Student: Which surface of the target does this antibody Fv cover? The target is an Lsr2 family protein from Actinomycetes, and these are the sequences.

Target: MAQRVVTHLVDDLTGGEATRTVLFSFDGKSFEIDLNDENLAALEGALAPYIAAGRRTGGSTARPAARRSRGSGPGTAAHVRVWAKANGYDVPERGRIPATVRAAYDKAN

Starting Fv: VH: QVQLVQSGAEVKKPGASVKVSCKAFGYTANILVIHWVRQAPGQGLEWVGWISIMKGSTNYAQKFQGRVTMTRDTSISTAYMELSRLRSDDTAVYYCARLNPLQRSFDIWGQGTMVTVSS VL: DIQMTQSPSSVSASVGDRVTIACRASESIRNFLNWYQQRPGKAPQLLIYAASSLQSGVPSRFSGSGSGTDFTLTINSLQPEDFATYYCQQSVSQRRTFGGGTKLEIK

The predicted pose of the binder on its target:
């Protein structure tokens, strides 16, 4: 029996619809964030002076390395994922917590 | 310390275009996105769209798609909104506002520009 | 687009009264709800962001509450300068929408 799976990009700042995933690094740590176009414009504008003044290095980070240092406290992706599975929500093993799941977590906790 | 000052009132005939300016004074490095909002006489606030100051990218409300163009000139810290093929129901005060990205709010507004469209 | 519904559309009150204004979203907006005050002939001014956070310089008699779909602006002990129109706005979407406004008039 065939199954159909629909995946939505959800804006990590608001929970609304996102248009794309953005990769960035700061001080040796790599991040992935899903943003709508307005939030992307704000991020790009905030970074622009530093990008303009900075020296571009020779290599790109093709993808973020797996992150190892993070807290296990309330609201972290790891904690939300564990809660979501315990409460019957469908969450990916990796990647972003869907906004619907995050919203349910925030309401219950 | 940041102020948005808009161009003066305009009177236009139906079918014409209008271009409203919004000039920033003070510490303008914090102006990343400008939203435009209009208000017809005696009516509520209606969102028109936004422009990114750095990239010039835009997003418009559906009802204005094809008639509105937002631009900016970073050398003079000025954003523009142009509305074409004007109709009498485009008569309104047009406001520019700064996005505060941390609050996700409009924390600084221009004084407004009255645009009157009459035969 | 997310629809925002304000009630009442107008309210008459006296200096010193407590007034409550309601705002409802057509879908959950979490806490991404702003309140603006607009005095006659003036631009709107931000009062409250993130449902309950008071903007700098706004008197403490203003407060906001709610999350999800139902929100409230409360003005305790009305002052003469509070007679204005109040708008809610969702900010979960880059395509902002406003409530229809609530006109607060002196009785």
């Amino acid at each position: 029996m065939a199954q159909r799976v629909v995946t939505h990009l959800v804006d990590d700042l608001t929970g609304g619809e996102a248009t794309r995933t953005v990769l960035f690094s700061f001080d040796g740590k790599s991040f992935e964030i899903d943003l709508n176009d307005e939030n992307l414009a704000a991020l790009e504008g905030a970074l622009a002076p530093y990008i303009a003044a900075g020296r571009r290095t020779g290599g790109s980070t093709a993808r973020p390395a797996a992150r190892r240092s993070r807290g296990s406290g309330p609201g972290t992706a790891a904690h939300v994922r564990v809660w979501a599975k315990a409460n019957g929500y469908d969450v990916p093993e990796r990647g972003r917590i869907p906004a619907t799941v995050r919203a349910a977590y925030d309401k219950a906790n | 310390q940041v102020q948005l000052v808009q161009s003066g009132a305009e009177v236009k005939k139906p079918g014409a275009s209008v271009k409203v300016s919004c000039k920033a004074f003070g510490y303008t490095a914090n102006i990343l996105v400008i939203h435009w909002v209009r208000q017809a006489p005696g009516q509520g606030l209606e969102w028109v769209g936004w422009i990114s100051i750095m990239k010039g990218s835009t997003n418009y409300a559906q009802k204005f798609q094809g008639r509105v163009t937002m631009t900016r000139d970073t050398s003079i810290s000025t954003a523009y909104m142009e509305l074409s093929r004007l109709r009498s129901d485009d008569t309104a005060v047009y406001y520019c506002a700064r996005l505060n990205p941390l609050q996700r709010s409009f924390d600084i507004w221009g004084q407004g520009t009255m645009v009157t469209v009459s035969s | 687009d997310i629809q925002m519904t304000q009630s009442p559309s107008s309210v008459s009150a006296s200096v010193g009264d407590r007034v409550t204004i309601a705002c409802r979203a057509s879908e959950s907006i979490r806490n991404f709800l702003n309140w603006y005050q607009q005095r006659p002939g003036k631009a709107p001014q931000l009062l409250i962001y993130a449902a309950s956070s008071l903007q700098s310089g706004v008197p403490s008699r203003f407060s906001g509450s709610g999350s999800g779909t139902d929100f409230t602006l409360t003005i305790n002990s009305l002052q003469p300068e509070d007679f204005a129109t109040y708008y809610c706005q969702q900010s979960v979407s880059q395509r902002r929408t406003f409530g229809g406004g609530t006109k607060l008039e002196i009785k």

Tutor: It covers a helix rich in acidic residues and alanines, plus a neighbouring loop. Target Glu38 is central, meeting heavy His35, Trp50, Leu99 and Arg104, and light Gln94 and Arg96. Every structure and binding outcome here is predicted, and none is measured. Numbering runs sequentially along each chain. Each mutant is compared with the template, the best design so far.

Student: What does heavy L32N/H35A do? Leu32 rests against target Ala42, Gly45 and Ala46, and His35 hydrogen-bonds to target Glu38.

Tutor: It is expected to reduce affinity. No reliable pose emerges. Losing either the nonpolar contact or the hydrogen bond could be responsible.

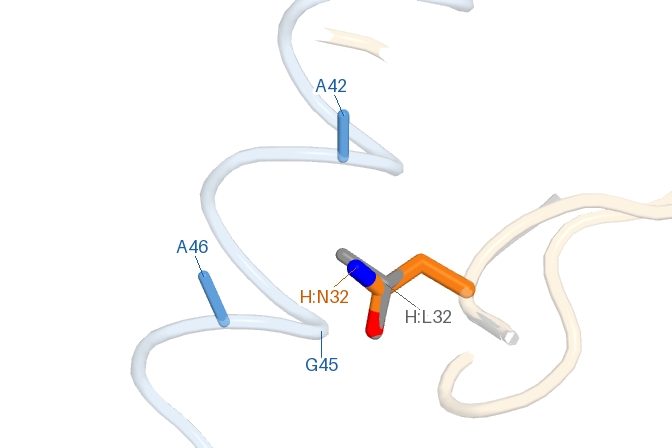
Heavy L32N on the template's pose, with the old side chain gray, the new one orange, and target Ala42, Gly45 and Ala46 blue. Here and below, any dashes link polar atoms that lie close in one sampled model; only those that persist from model to model count as bonds in the text.

Student: And heavy H35E alone, changing that partner of target Glu38?

Tutor: Affinity is expected to fall. The binding geometry is uncertain, but a carboxylate beside Glu38 would probably repel it.

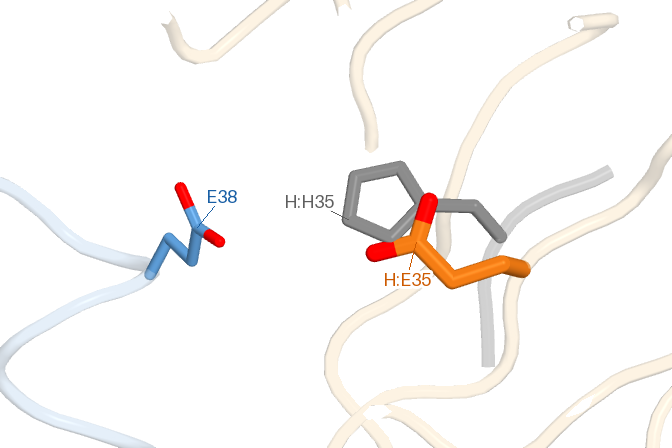
Heavy H35E beside target Glu38.

Student: What about heavy H35S/light Q94K? Besides the His35 bond, this involves Gln94, which touches target Asn36 and Glu38 and hydrogen-bonds to the latter's backbone.

Tutor: The pair is expected to reduce affinity, and the Fv cannot be placed confidently. Serine may be too short to reach Glu38, and lysine, despite its complementary charge, may fit poorly.

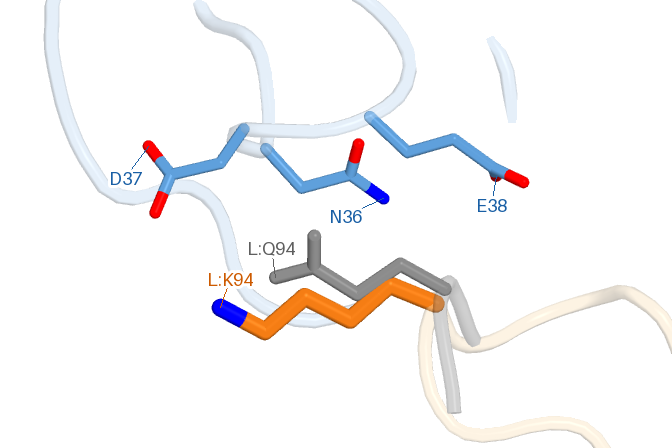
Light Q94K on the template's pose, near target Asn36, Asp37 and Glu38.

Student: Heavy Pro101 sits against target Ala42, and light Arg96 forms a salt bridge with target Glu38. How does heavy P101H/light R96N fare?

Tutor: Reduced affinity is expected, with no dependable pose. Asparagine cannot keep the salt bridge, and histidine might crowd the helix, but their effects cannot be separated.

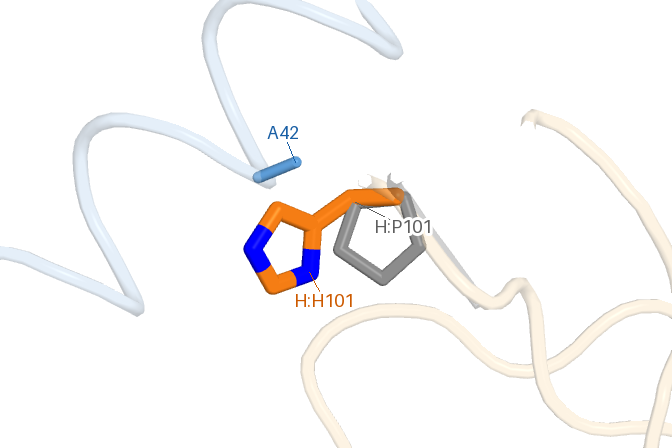
Heavy P101H beside target Ala42.

Student: Heavy Leu99 lies against target Glu38. What happens with L99K?

Tutor: That mutation is expected to reduce affinity. There are no trustworthy contacts to explain it. Perhaps burying lysine costs more than pairing with the glutamate would return.

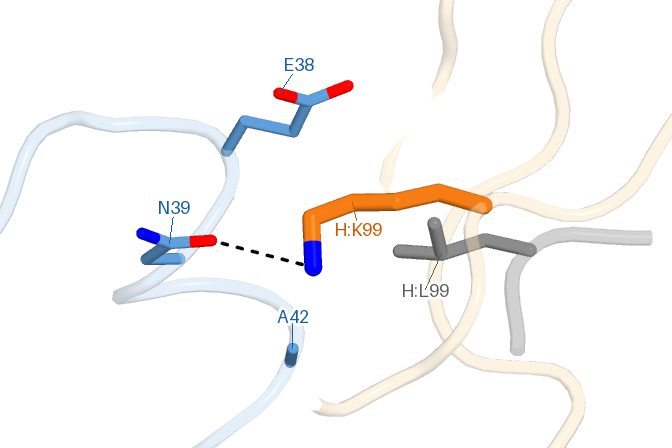
Heavy L99K with target Glu38, Asn39 and Ala42.

Student: And light F32I/S91I? Phe32 leans on target Thr14, which Ser91 only grazes.

Tutor: This mutant is expected to have lower affinity, and its placement is unresolved. Branched side chains may fit the target loop less well than a flat ring and a small serine.

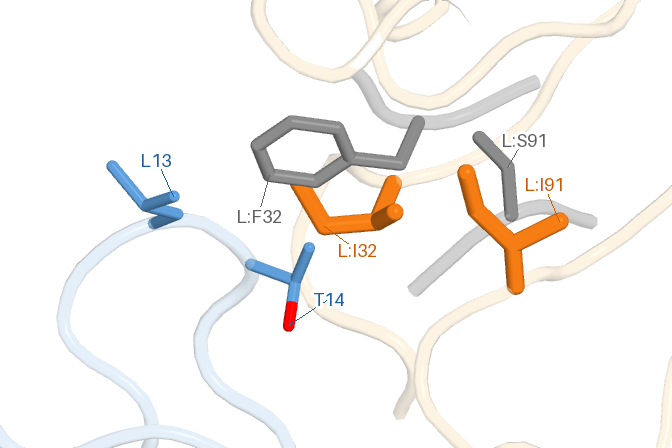
Light F32I/S91I near target Leu13 and Thr14.

Student: Heavy Arg104 touches target Thr14, forms a salt bridge with Glu38 and hydrogen-bonds to Asn39. What does R104Y do?

Tutor: It is expected to enhance affinity, and this mutant becomes the template. Tyrosine keeps the Thr14 contact but loses the polar ones, so the contacts alone don't explain the gain. Possibly a ring fills the space better, while light Arg96 already balances the charge on Glu38.

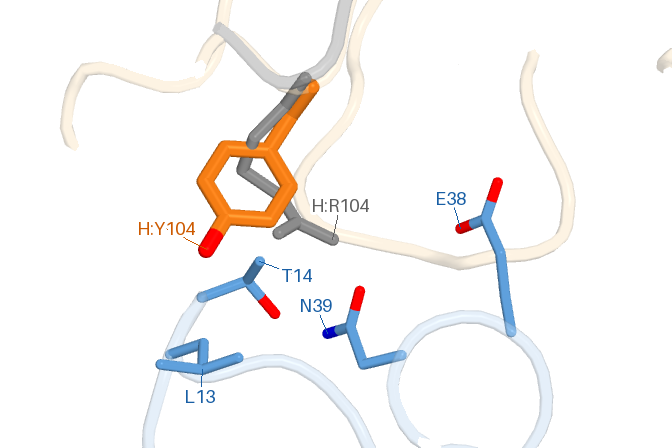
Heavy R104Y among target Leu13, Thr14, Glu38 and Asn39.

Student: What about heavy L32V/light V92F? Leu32 covers target Ala42, Gly45 and Ala46, while Val92 touches target Thr14 and makes a backbone hydrogen bond to it.

Tutor: Together they are expected to enhance affinity, so both join the template. Heavy Val32 retains Ala42 and Gly45, and light Phe92 trades Thr14 for target Gly15 and Gly16. In the heavy chain, Tyr104 gains packing and a hydrogen bond with target Asn39, Pro101 regains Ala42, and Val33 and Trp50 lose Ala41. Glycines leave backbone exposed for a ring to lie on, which may help, though neither mutation is tested alone.

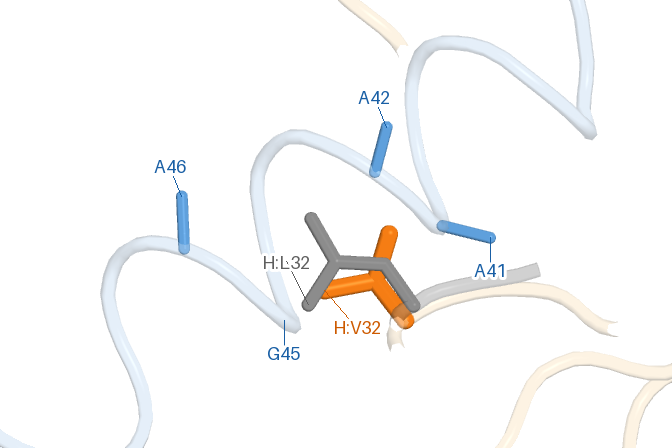
Heavy L32V facing target Ala41, Ala42, Gly45 and Ala46.

Student: Heavy Met54 now touches target Glu44, and light Gln94 still meets target Asn36 and Glu38. How does heavy M54V/light Q94A compare?

Tutor: The expected effect is reduced affinity. Both shorter side chains only brush their partners, and the hydrogen bond to the Glu38 backbone disappears. Reach probably matters at one or both positions.

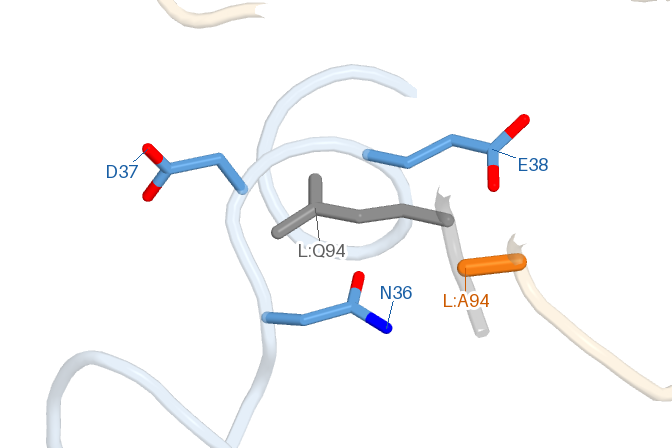
Light Q94A near target Asn36, Asp37 and Glu38.

Student: And heavy Y104G/light F32Y? Both original rings contact target Thr14, and Tyr104 also bonds to target Asn39.

Tutor: This combination is expected to reduce affinity. Heavy Gly104 makes no lasting contact, while light Tyr32 touches target Leu13 and Thr14 and hydrogen-bonds to the Leu13 backbone. The pose shifts, returning heavy Val33 and Trp50 to target Ala41. Losing the heavy-chain ring plausibly outweighs those additions.

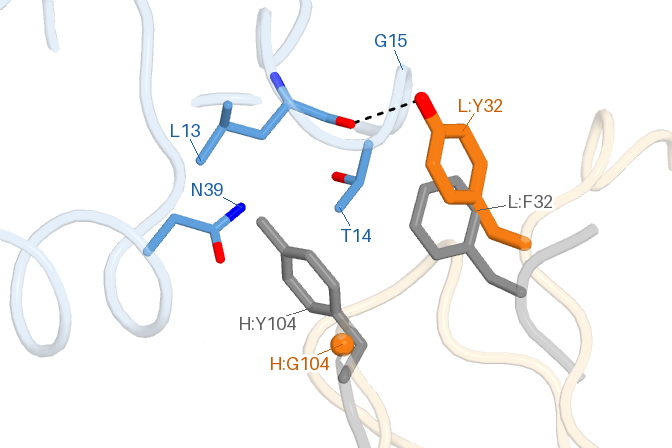
Heavy Y104G/light F32Y with target Leu13, Thr14, Gly15 and Asn39.

Student: What follows from heavy Y104F/light R96Q, where tyrosine bonds to target Asn39 and arginine pairs with target Glu38?

Tutor: Affinity is expected to drop sharply, and no convincing pose appears. Phenylalanine lacks the hydroxyl and glutamine lacks the charge, so either loss could contribute.

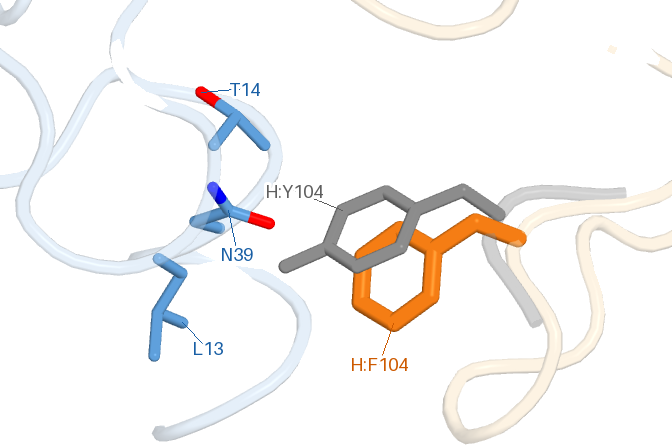
Heavy Y104F on the template's pose, near target Leu13, Thr14 and Asn39.

Student: How about heavy Y104F/light Q94E, changing that tyrosine and the glutamine that bonds to the target's Glu38 backbone?

Tutor: It is expected to reduce affinity greatly. Heavy Phe104 touches target Leu13 and Thr14 but loses Asn39. Light Glu94 keeps the glutamine's contacts, yet brings negative charge close to target Asp37 and Glu38. Repulsion is a likely cause, perhaps compounded by the missing Asn39 bond.

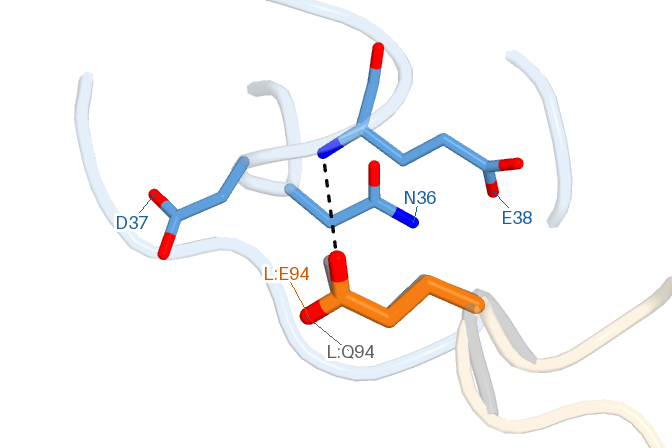
Light Q94E near target Asn36, Asp37 and Glu38, with the template laid onto the mutant's pose.

Student: Heavy Val32 touches target Ala42 and Gly45, and heavy His35 still bonds to Glu38. What does V32D/H35Y give?

Tutor: A large reduction in affinity is expected. Without a credible pose, I can only infer that aspartate suits the nonpolar patch poorly or that tyrosine is too bulky beside Glu38.

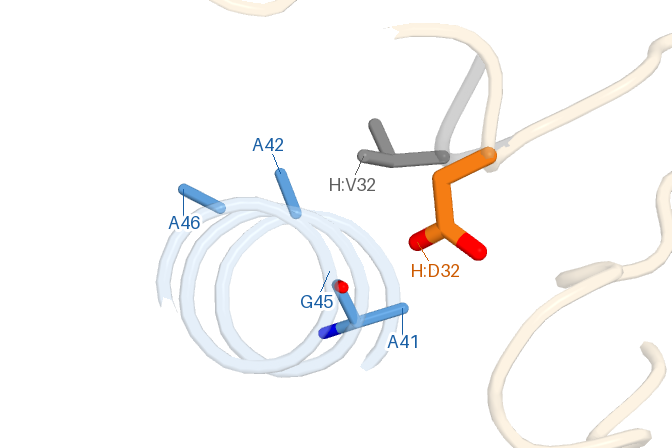
Heavy V32D on the template's pose, facing target Ala41, Ala42, Gly45 and Ala46.

Student: And heavy L99D/P101G? Leu99 contacts target Glu38, and Pro101 contacts target Ala42.

Tutor: These mutations are expected to reduce affinity substantially, and the binding mode is unclear. Aspartate may repel Glu38, and glycine may loosen the binder's loop. Taken with L99K, this suggests that heavy position 99 prefers a nonpolar side chain to either charge.

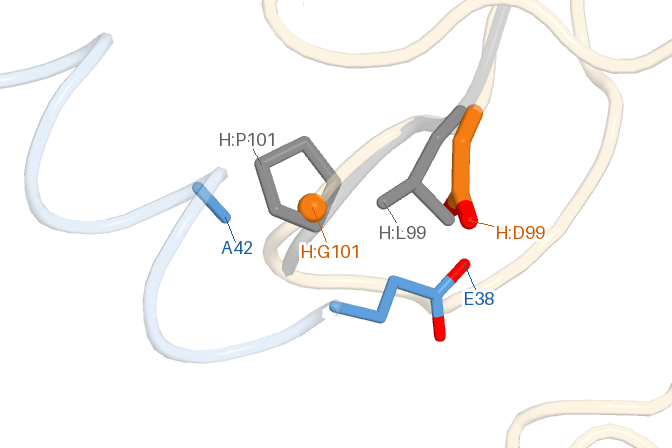
Heavy L99D/P101G on the template's pose, beside target Glu38 and Ala42.

Student: What about heavy S57R/P101T? Ser57 has no consistent target contact, and Pro101 rests on target Ala42.

Tutor: The pair is expected to enhance affinity, and both enter the template. Thr101 keeps the Ala42 contact. Arg57 reaches target Leu40 and Glu44 and forms a salt bridge with the latter, although it also approaches the like charge of target Arg20. The added contacts probably outweigh that repulsion, but threonine may contribute too.

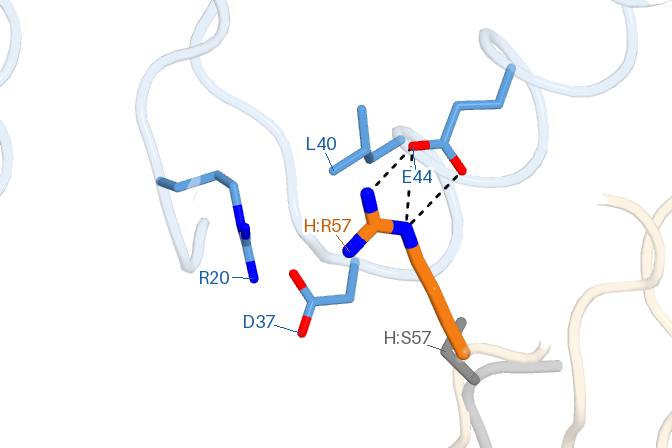
Heavy S57R with target Arg20, Asp37, Leu40 and Glu44.

Student: Which design ranks highest overall?

Tutor: The one carrying heavy L32V/S57R/P101T/R104Y and light V92F. Its predicted affinity is far better than the starting design's, and its interface is modelled with moderate confidence.

Its sequence: VH: QVQLVQSGAEVKKPGASVKVSCKAFGYTANIVVIHWVRQAPGQGLEWVGWISIMKGRTNYAQKFQGRVTMTRDTSISTAYMELSRLRSDDTAVYYCARLNTLQYSFDIWGQGTMVTVSS VL: DIQMTQSPSSVSASVGDRVTIACRASESIRNFLNWYQQRPGKAPQLLIYAASSLQSGVPSRFSGSGSGTDFTLTINSLQPEDFATYYCQQSFSQRRTFGGGTKLEIK

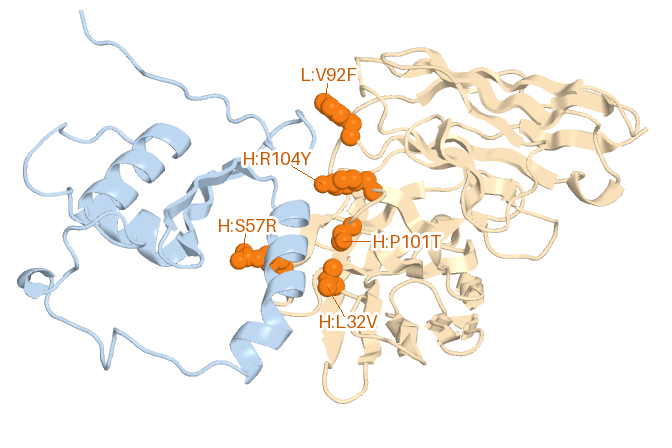
The whole final complex, with the target pale blue, the binder pale orange, and side chains that differ from the start as orange spheres.

Student: So what does this target want from a binder?

Tutor: The predictions favor surrounding target Glu38 with a hydrogen bond from heavy His35, nonpolar packing from heavy Trp50 and Leu99, a neutral amide at light Gln94, and a positive charge at light Arg96.

At the target loop they favor aromatic rings: light Phe32 on Thr14, light Phe92 over Gly15 and Gly16, and heavy Tyr104 spanning Thr14 and the helix's Asn39. Along the helix, compact heavy Val32 and Thr101 suit target Gly45 and Ala42, while the long heavy Met54 and positive Lys55 and Arg57 reach target Glu44.

They disfavor acidic side chains near target Asp37 and Glu38, charge at heavy 99, replacing heavy His35 or light Arg96, and trimming away side chains that reach the target. Many of these preferences rest on paired mutations, so the firmest are those tested alone: histidine at heavy 35, leucine at heavy 99 and tyrosine at heavy 104.